Mutational Analysis of a Nanobody Designed Against Dihydrofolate Reductase

The target was dihydrofolate reductase, with the sequence: MAHVIGDRVRTLVDAPAGWPGAASFPAGTEGTVSGLPVKPSTDYGVVLDGDPDQLPASYEPDEITAAD

The starting nanobody, numbered sequentially along the chain, was: QVQLQESGGGLVQPGGSLRLSCAASGFTFSDYAMYWVRQAPGEGREWVSVIFPGGDLTYYADSVKGRFTIARDNVKNTLYLLMDSLKSDDTAVYYCAASQGWSPRRLGSAHWGQGTQVTVSS

All structures and binding effects described here were predicted by computation rather than measured in the laboratory.

The first design introduced F52->L into the binder's CDR2, where the phenylalanine rested against target P56. According to the structural model, the mutation greatly decreased binding, and the starting sequence remained the template. The variant could not be placed reliably on the target. Leucine is also hydrophobic, so the loss may reflect a need for a flat aromatic ring, which suits a proline neighbor.

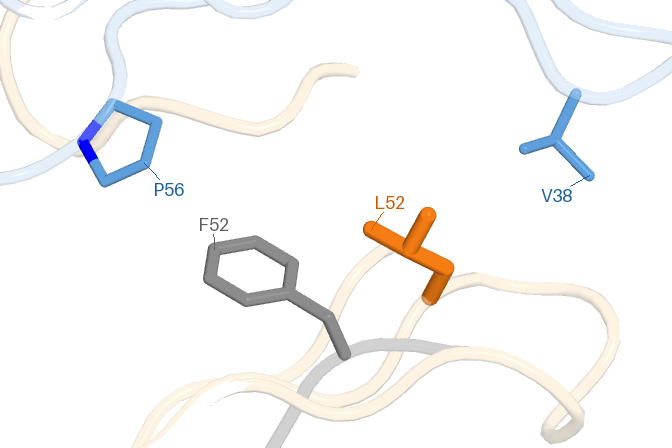
Binder mutation F52->L near target V38 and P56, with the old side chain in gray, the new one in orange and target residues in blue. The close-ups each come from a single predicted structure, whose polar contacts are dashed; a bond that most other predictions lack is treated as absent in the text.

S99->F replaced a CDR3 serine that had no consistent contact with the target. The predicted effect was favorable for binding, and this design became the template. The new ring lay against target S58, and binder Q100 came into contact with target P40. The larger side chain probably covered more surface and helped position the adjacent part of the loop.

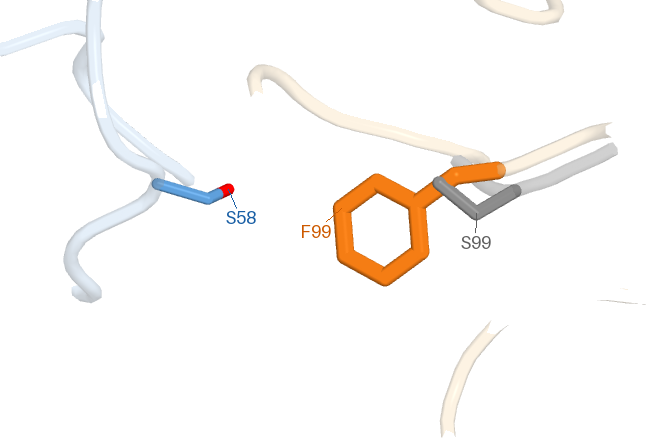
Binder mutation S99->F beside target S58.

G101->Y altered a CDR3 glycine that only grazed target S41 and S58. As a variant of the template, it was predicted to be a much weaker binder and was discarded. No dependable complex emerged. Glycine fits tight spaces and permits unusual backbone angles, and either property may have been needed here.

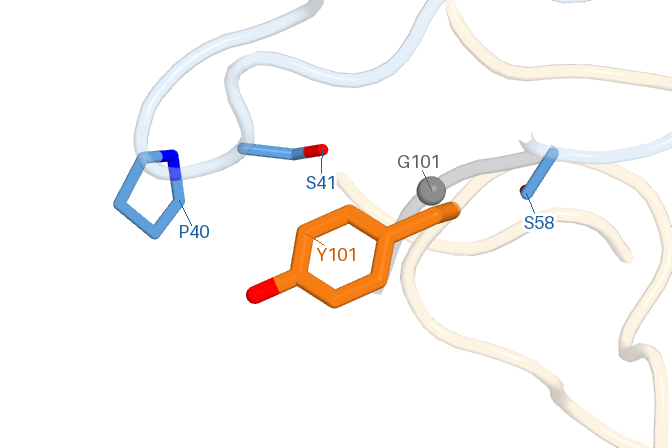
Binder mutation G101->Y with target P40, S41 and S58.

Q100->Y changed the CDR3 glutamine that touched target P40. In the model, the mutation decreased binding, and it was not kept. Tyrosine reached both P40 and S41 of the target, but binder F99 lost its contact with target S58. Accommodating a second ring may have come at the expense of the first.

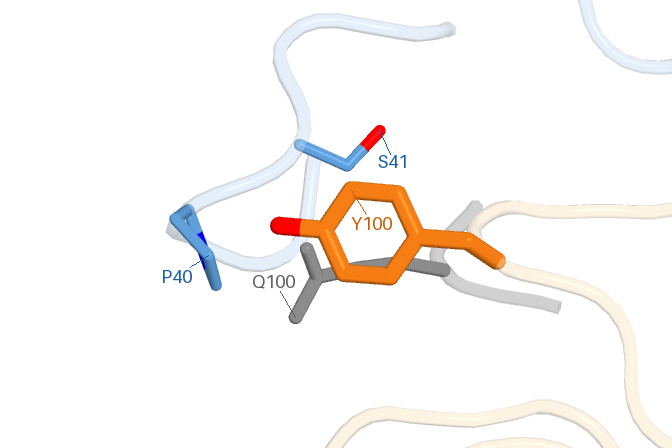
Binder mutation Q100->Y with target P40 and S41.

S103->L replaced a CDR3 serine whose backbone was hydrogen-bonded to the backbone of target P56 and S58, and whose hydroxyl also bonded to that of P56. The computed effect was about neutral for binding, leaving the template unchanged. Leucine preserved the backbone pairing and leaned on target L55 and P56, so nonpolar contact plausibly offset the missing hydroxyl.

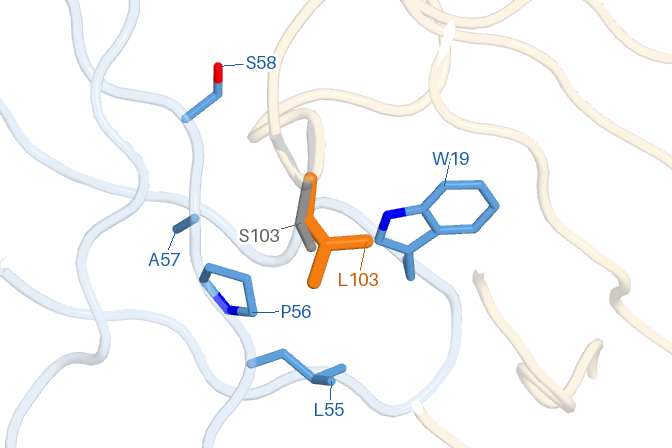
Binder mutation S103->L with target W19 and L55 through S58.

G101->L put an aliphatic side chain on the glycine that skimmed target S41 and S58. The variant was expected to bind far more weakly than the template and was set aside. As with tyrosine, no reliable binding orientation was found, suggesting that the difficulty lay in added bulk or lost flexibility, whatever the side chain's chemistry.

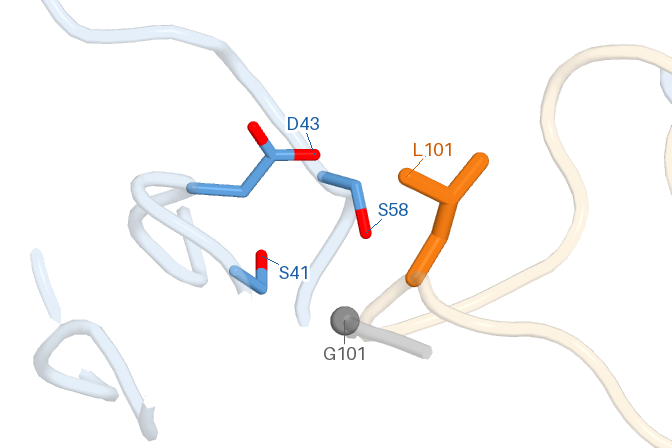
Binder mutation G101->L with target S41, D43 and S58.

Y59->H changed the binder's CDR2 tyrosine that covered target L55 and P56. According to the model, binding was essentially unaffected, and the template kept its tyrosine. Histidine still touched L55 but no longer P56, implying that a smaller ring could do most of the work.

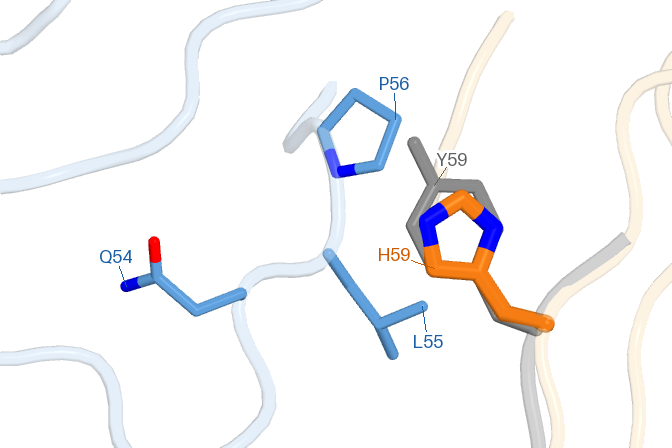
Binder mutation Y59->H with target Q54, L55 and P56.

Y59->W/R105->V altered the same tyrosine together with a CDR3 arginine. That arginine touched A15 and Y59 of the target, hydrogen-bonded to its S58 backbone and formed a salt bridge with its E63. The predicted effect was unfavorable for binding, and neither mutation was retained. Tryptophan kept the contacts with target L55 and P56 and added a hydrogen bond to the Q54 backbone, while valine made only nonpolar contacts with target A15 and A57. Losing the arginine's polar interactions was a likely cost, although the mutations were not tested separately.

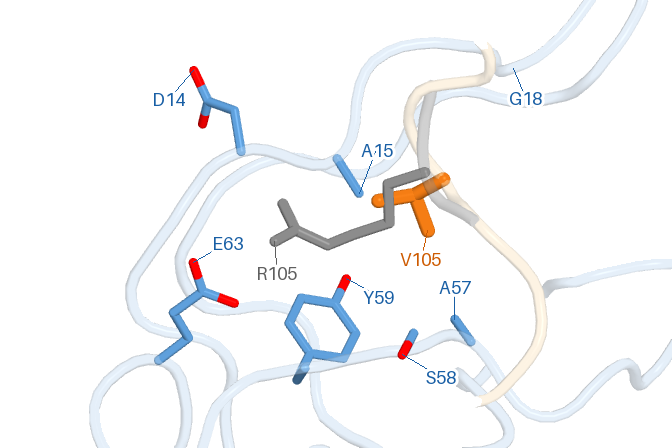
Binder mutation R105->V with target residues including A15, A57, S58, Y59 and E63.

F52->Y/Q100->L changed the binder residues that rested on target P56 and P40, respectively. This variant was a stronger predicted binder and became the template. Y52 only brushed target W19 and P56, while L100 maintained the contact with P40. Binder S103 shifted its hydrogen bonding from target P56 toward S58, and binder R105 gained a contact with S58 as F99 lost its own. Leucine may suit the nonpolar proline ring better than glutamine does, but this design alone could not apportion the gain.

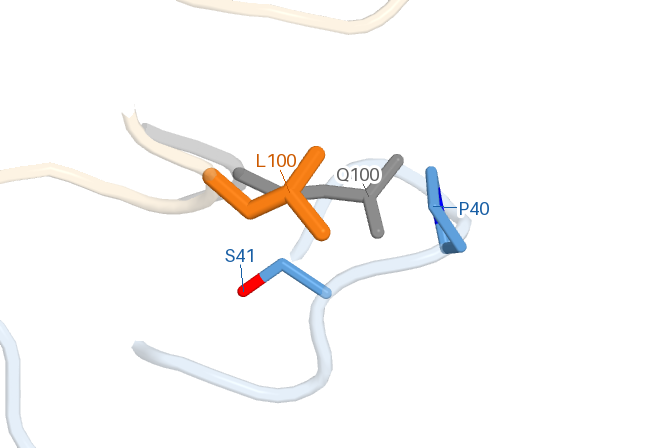
Binder mutation Q100->L with target P40 and S41.

Y52->M/P104->S replaced the tyrosine lying at the edge of target W19 and P56, along with a CDR3 proline that sat against W19. In the structural model, the pair sharply decreased binding and was rejected. No trustworthy arrangement of the complex was obtained. Removing the aromatic ring, as in F52->L, or loosening the loop by removing proline could each have been responsible.

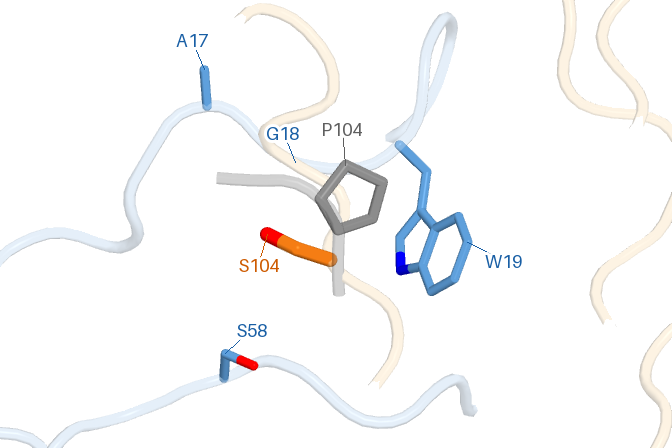
Binder mutation P104->S, overlaid on the template's pose, with target A17, G18, W19 and S58.

L100->Q restored glutamine where the leucine touched target P40, leaving binder Y52 in place. The computed effect was strongly unfavorable for binding, so leucine stayed. Glutamine still touched P40, and binder V37 and F99 gained contacts with target W19 and S58, respectively, but binder S103 gave up hydrogen bonds to S58 for one to target P56. The reversion showed that leucine mattered in the model, at least alongside Y52, perhaps by influencing how the loop sat on S58.

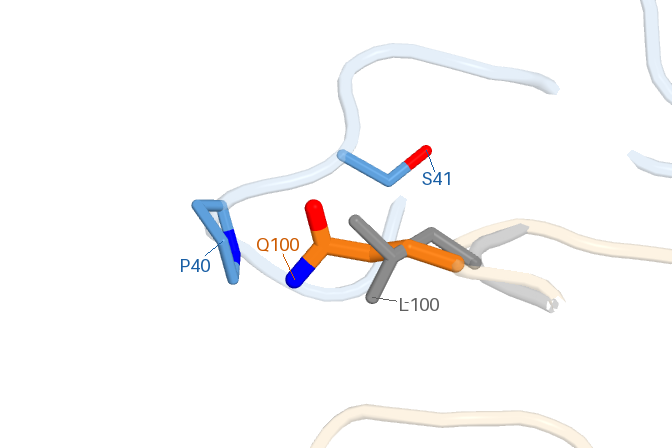
Binder mutation L100->Q with target P40 and S41.

L100->D/R105->Y exchanged both the leucine on target P40 and the arginine that engaged target S58 and E63. The variant was predicted to be a far weaker binder than the template and was dropped. It had no well-defined position on the target. A negative charge against proline and the loss of a salt bridge were both plausible penalties, and they could not be separated.

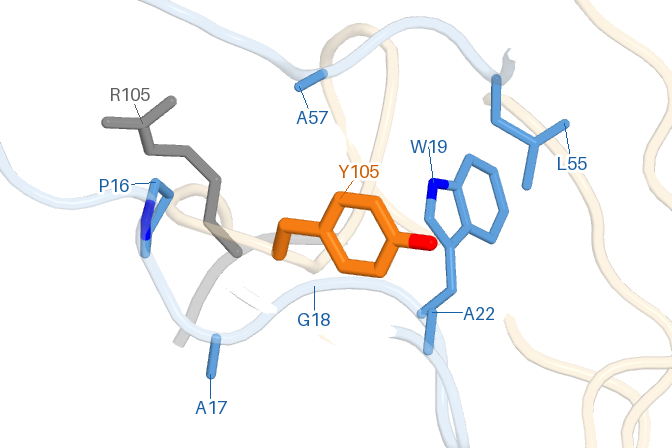
Binder mutation R105->Y, overlaid on the template's pose, with target residues including P16, W19, L55 and A57.

R105->K kept the positive charge of the arginine that bonded to the target's S58 backbone and paired with its E63. According to the model, the mutation increased binding, and it was carried into the template. Lysine gave up those contacts and formed salt bridges with target D43 and E60. Its compact charged tip probably fitted between these carboxylates better than arginine's broad guanidinium group.

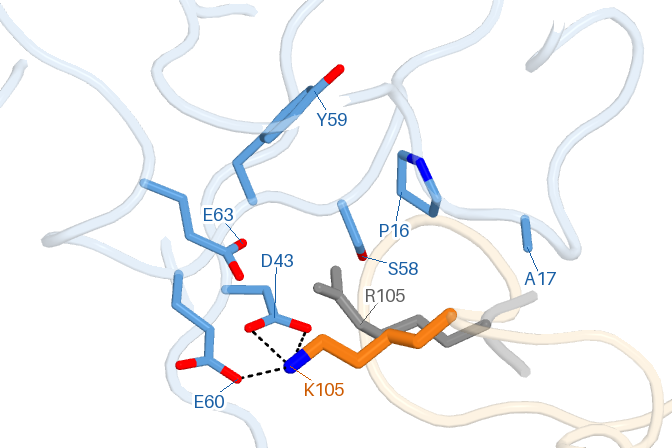
Binder mutation R105->K with target residues including D43, S58, E60 and E63.

R106->N replaced the neighboring CDR3 arginine, which had only glancing contact with target A17 and G18. The predicted effect was highly unfavorable for binding, and arginine was retained. Asparagine just reached target W19, and the nanobody shifted, bringing its V37 and A97 onto W19 and its W47 onto target P20. Binder S103 lost its contact with target A57 and its hydrogen bonds to S58. The arginine's own contacts did not explain so large a loss, and it may have acted indirectly by maintaining the binding orientation.

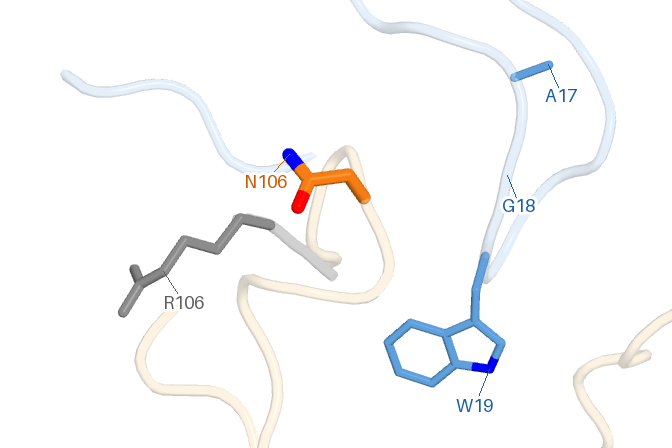
Binder mutation R106->N with target A17, G18 and W19.

G101->Y was applied to the updated template, in which the glycine still lightly touched target S41 and S58. The variant was a much weaker binder in the model and was not adopted. This time the tyrosine found a place against target D43. It may have crowded the carboxylate or strained the loop, consistent with the earlier intolerance of bulk here.

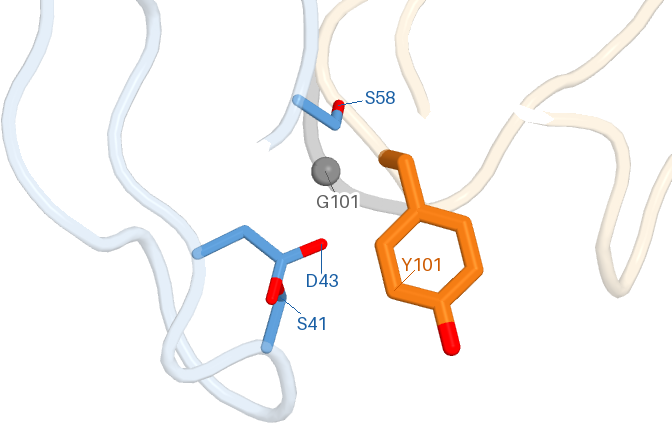
Binder mutation G101->Y with target S41, D43 and S58.

S103->A removed the hydroxyl from a serine that now touched target W19 and A57 and hydrogen-bonded to S58 through both backbone and side chain. The model indicated a large decrease in binding, so serine remained. Alanine paired its backbone with target P56 and S58, and binder F99 regained contact with S58, but binder P104 left target G18. Binder K105 lost both salt bridges and turned toward target A15 and the S58 backbone. The hydroxyl probably helped anchor the loop, and alanine, unlike leucine in an earlier template, offered little nonpolar surface in compensation.

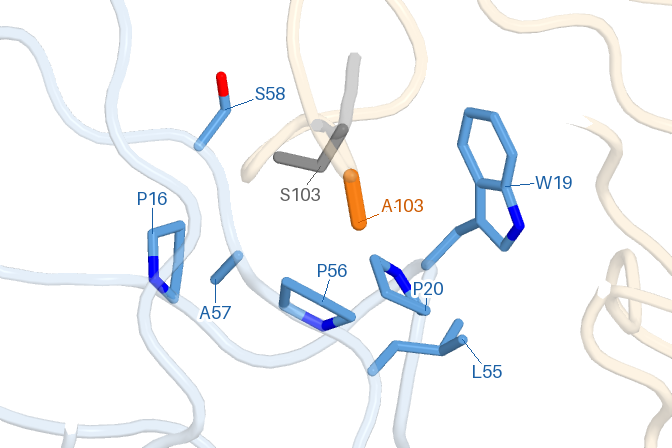
Binder mutation S103->A with target residues including W19, P56, A57 and S58.

W102->Y changed the CDR3 tryptophan that lay across target G35, Y44, G45, P56 and S58, with hydrogen bonds from its side chain to the L36 and D43 backbones and from its own backbone to S58. The computed effect was severely unfavorable for binding, and the template stood. The model could not settle on a bound structure. Tyrosine presumably could neither cover the surface left open by the target's two glycines nor reproduce the indole's hydrogen bonding.

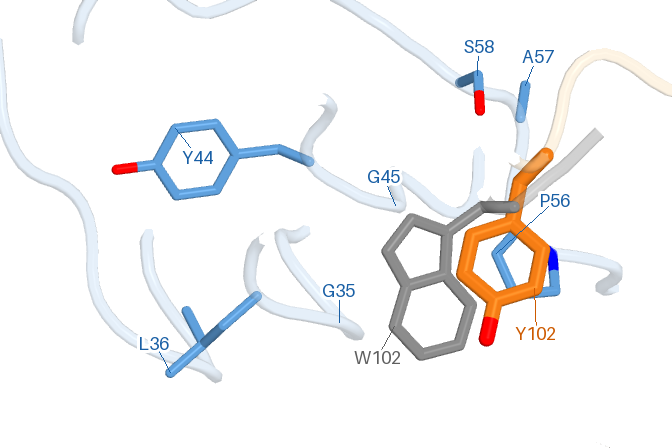
Binder mutation W102->Y, overlaid on the template's pose, with target residues including G35, L36, Y44, G45 and S58.

Y59->G/G101->F replaced the binder tyrosine on target L55 and P56 and the glycine bordering target S41 and S58. This variant was expected to bind much more weakly than the template and was not kept. No credible complex was found. The result agreed with the other substitutions of G101, although removing the ring at position 59 may also have contributed.

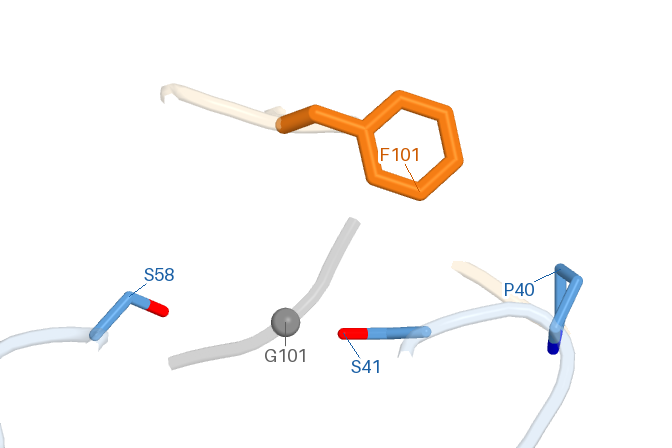
Binder mutation G101->F, overlaid on the template's pose, with target P40, S41 and S58.

The best design overall carried F52->Y/S99->F/Q100->L/R105->K. Its interface was modelled with confidence, and it was predicted to bind far better than the starting nanobody. Its sequence was: QVQLQESGGGLVQPGGSLRLSCAASGFTFSDYAMYWVRQAPGEGREWVSVIYPGGDLTYYADSVKGRFTIARDNVKNTLYLLMDSLKSDDTAVYYCAAFLGWSPKRLGSAHWGQGTQVTVSS

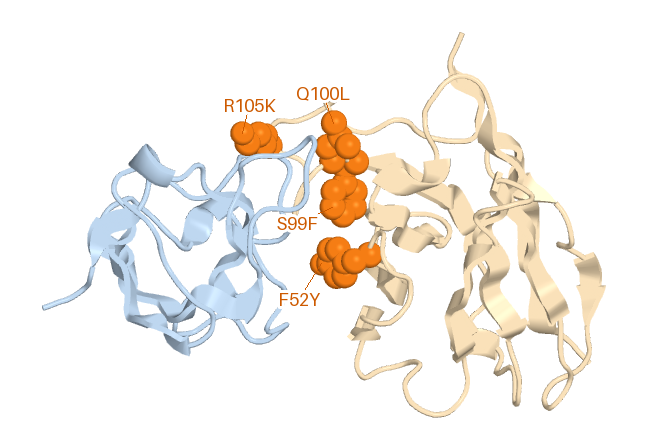
The whole final complex, with the target in pale blue, the binder in pale orange and the side chains that differ from the start as orange spheres.

Taken together, the predictions favored an interface carried by the binder's CDR3. At its center were glycine at 101, tryptophan at 102 spread over target G35, Y44 and G45, and serine at 103 hydrogen-bonded to target S58, although leucine matched serine in an earlier template. On either side, they favored leucine at 100 against target P40 and lysine at 105 between target D43 and E60. Phenylalanine at 99 and arginine at 106 were also preferred to the alternatives tried, despite little direct contact in the final complex. Outside this loop, the better designs kept aromatic rings at binder positions 52 and 59, near target P56 and L55, while binder D31 and W47, never varied, met target P40 and target D53 and L55, respectively. The predictions argued against bulk at 101, a smaller ring at 102, alanine at 103, asparagine at 106, leucine at 52, and glutamine or tyrosine at 100. Removing the positive charge at 105 or the proline at 104 also appeared unfavorable, though only in combination with other mutations.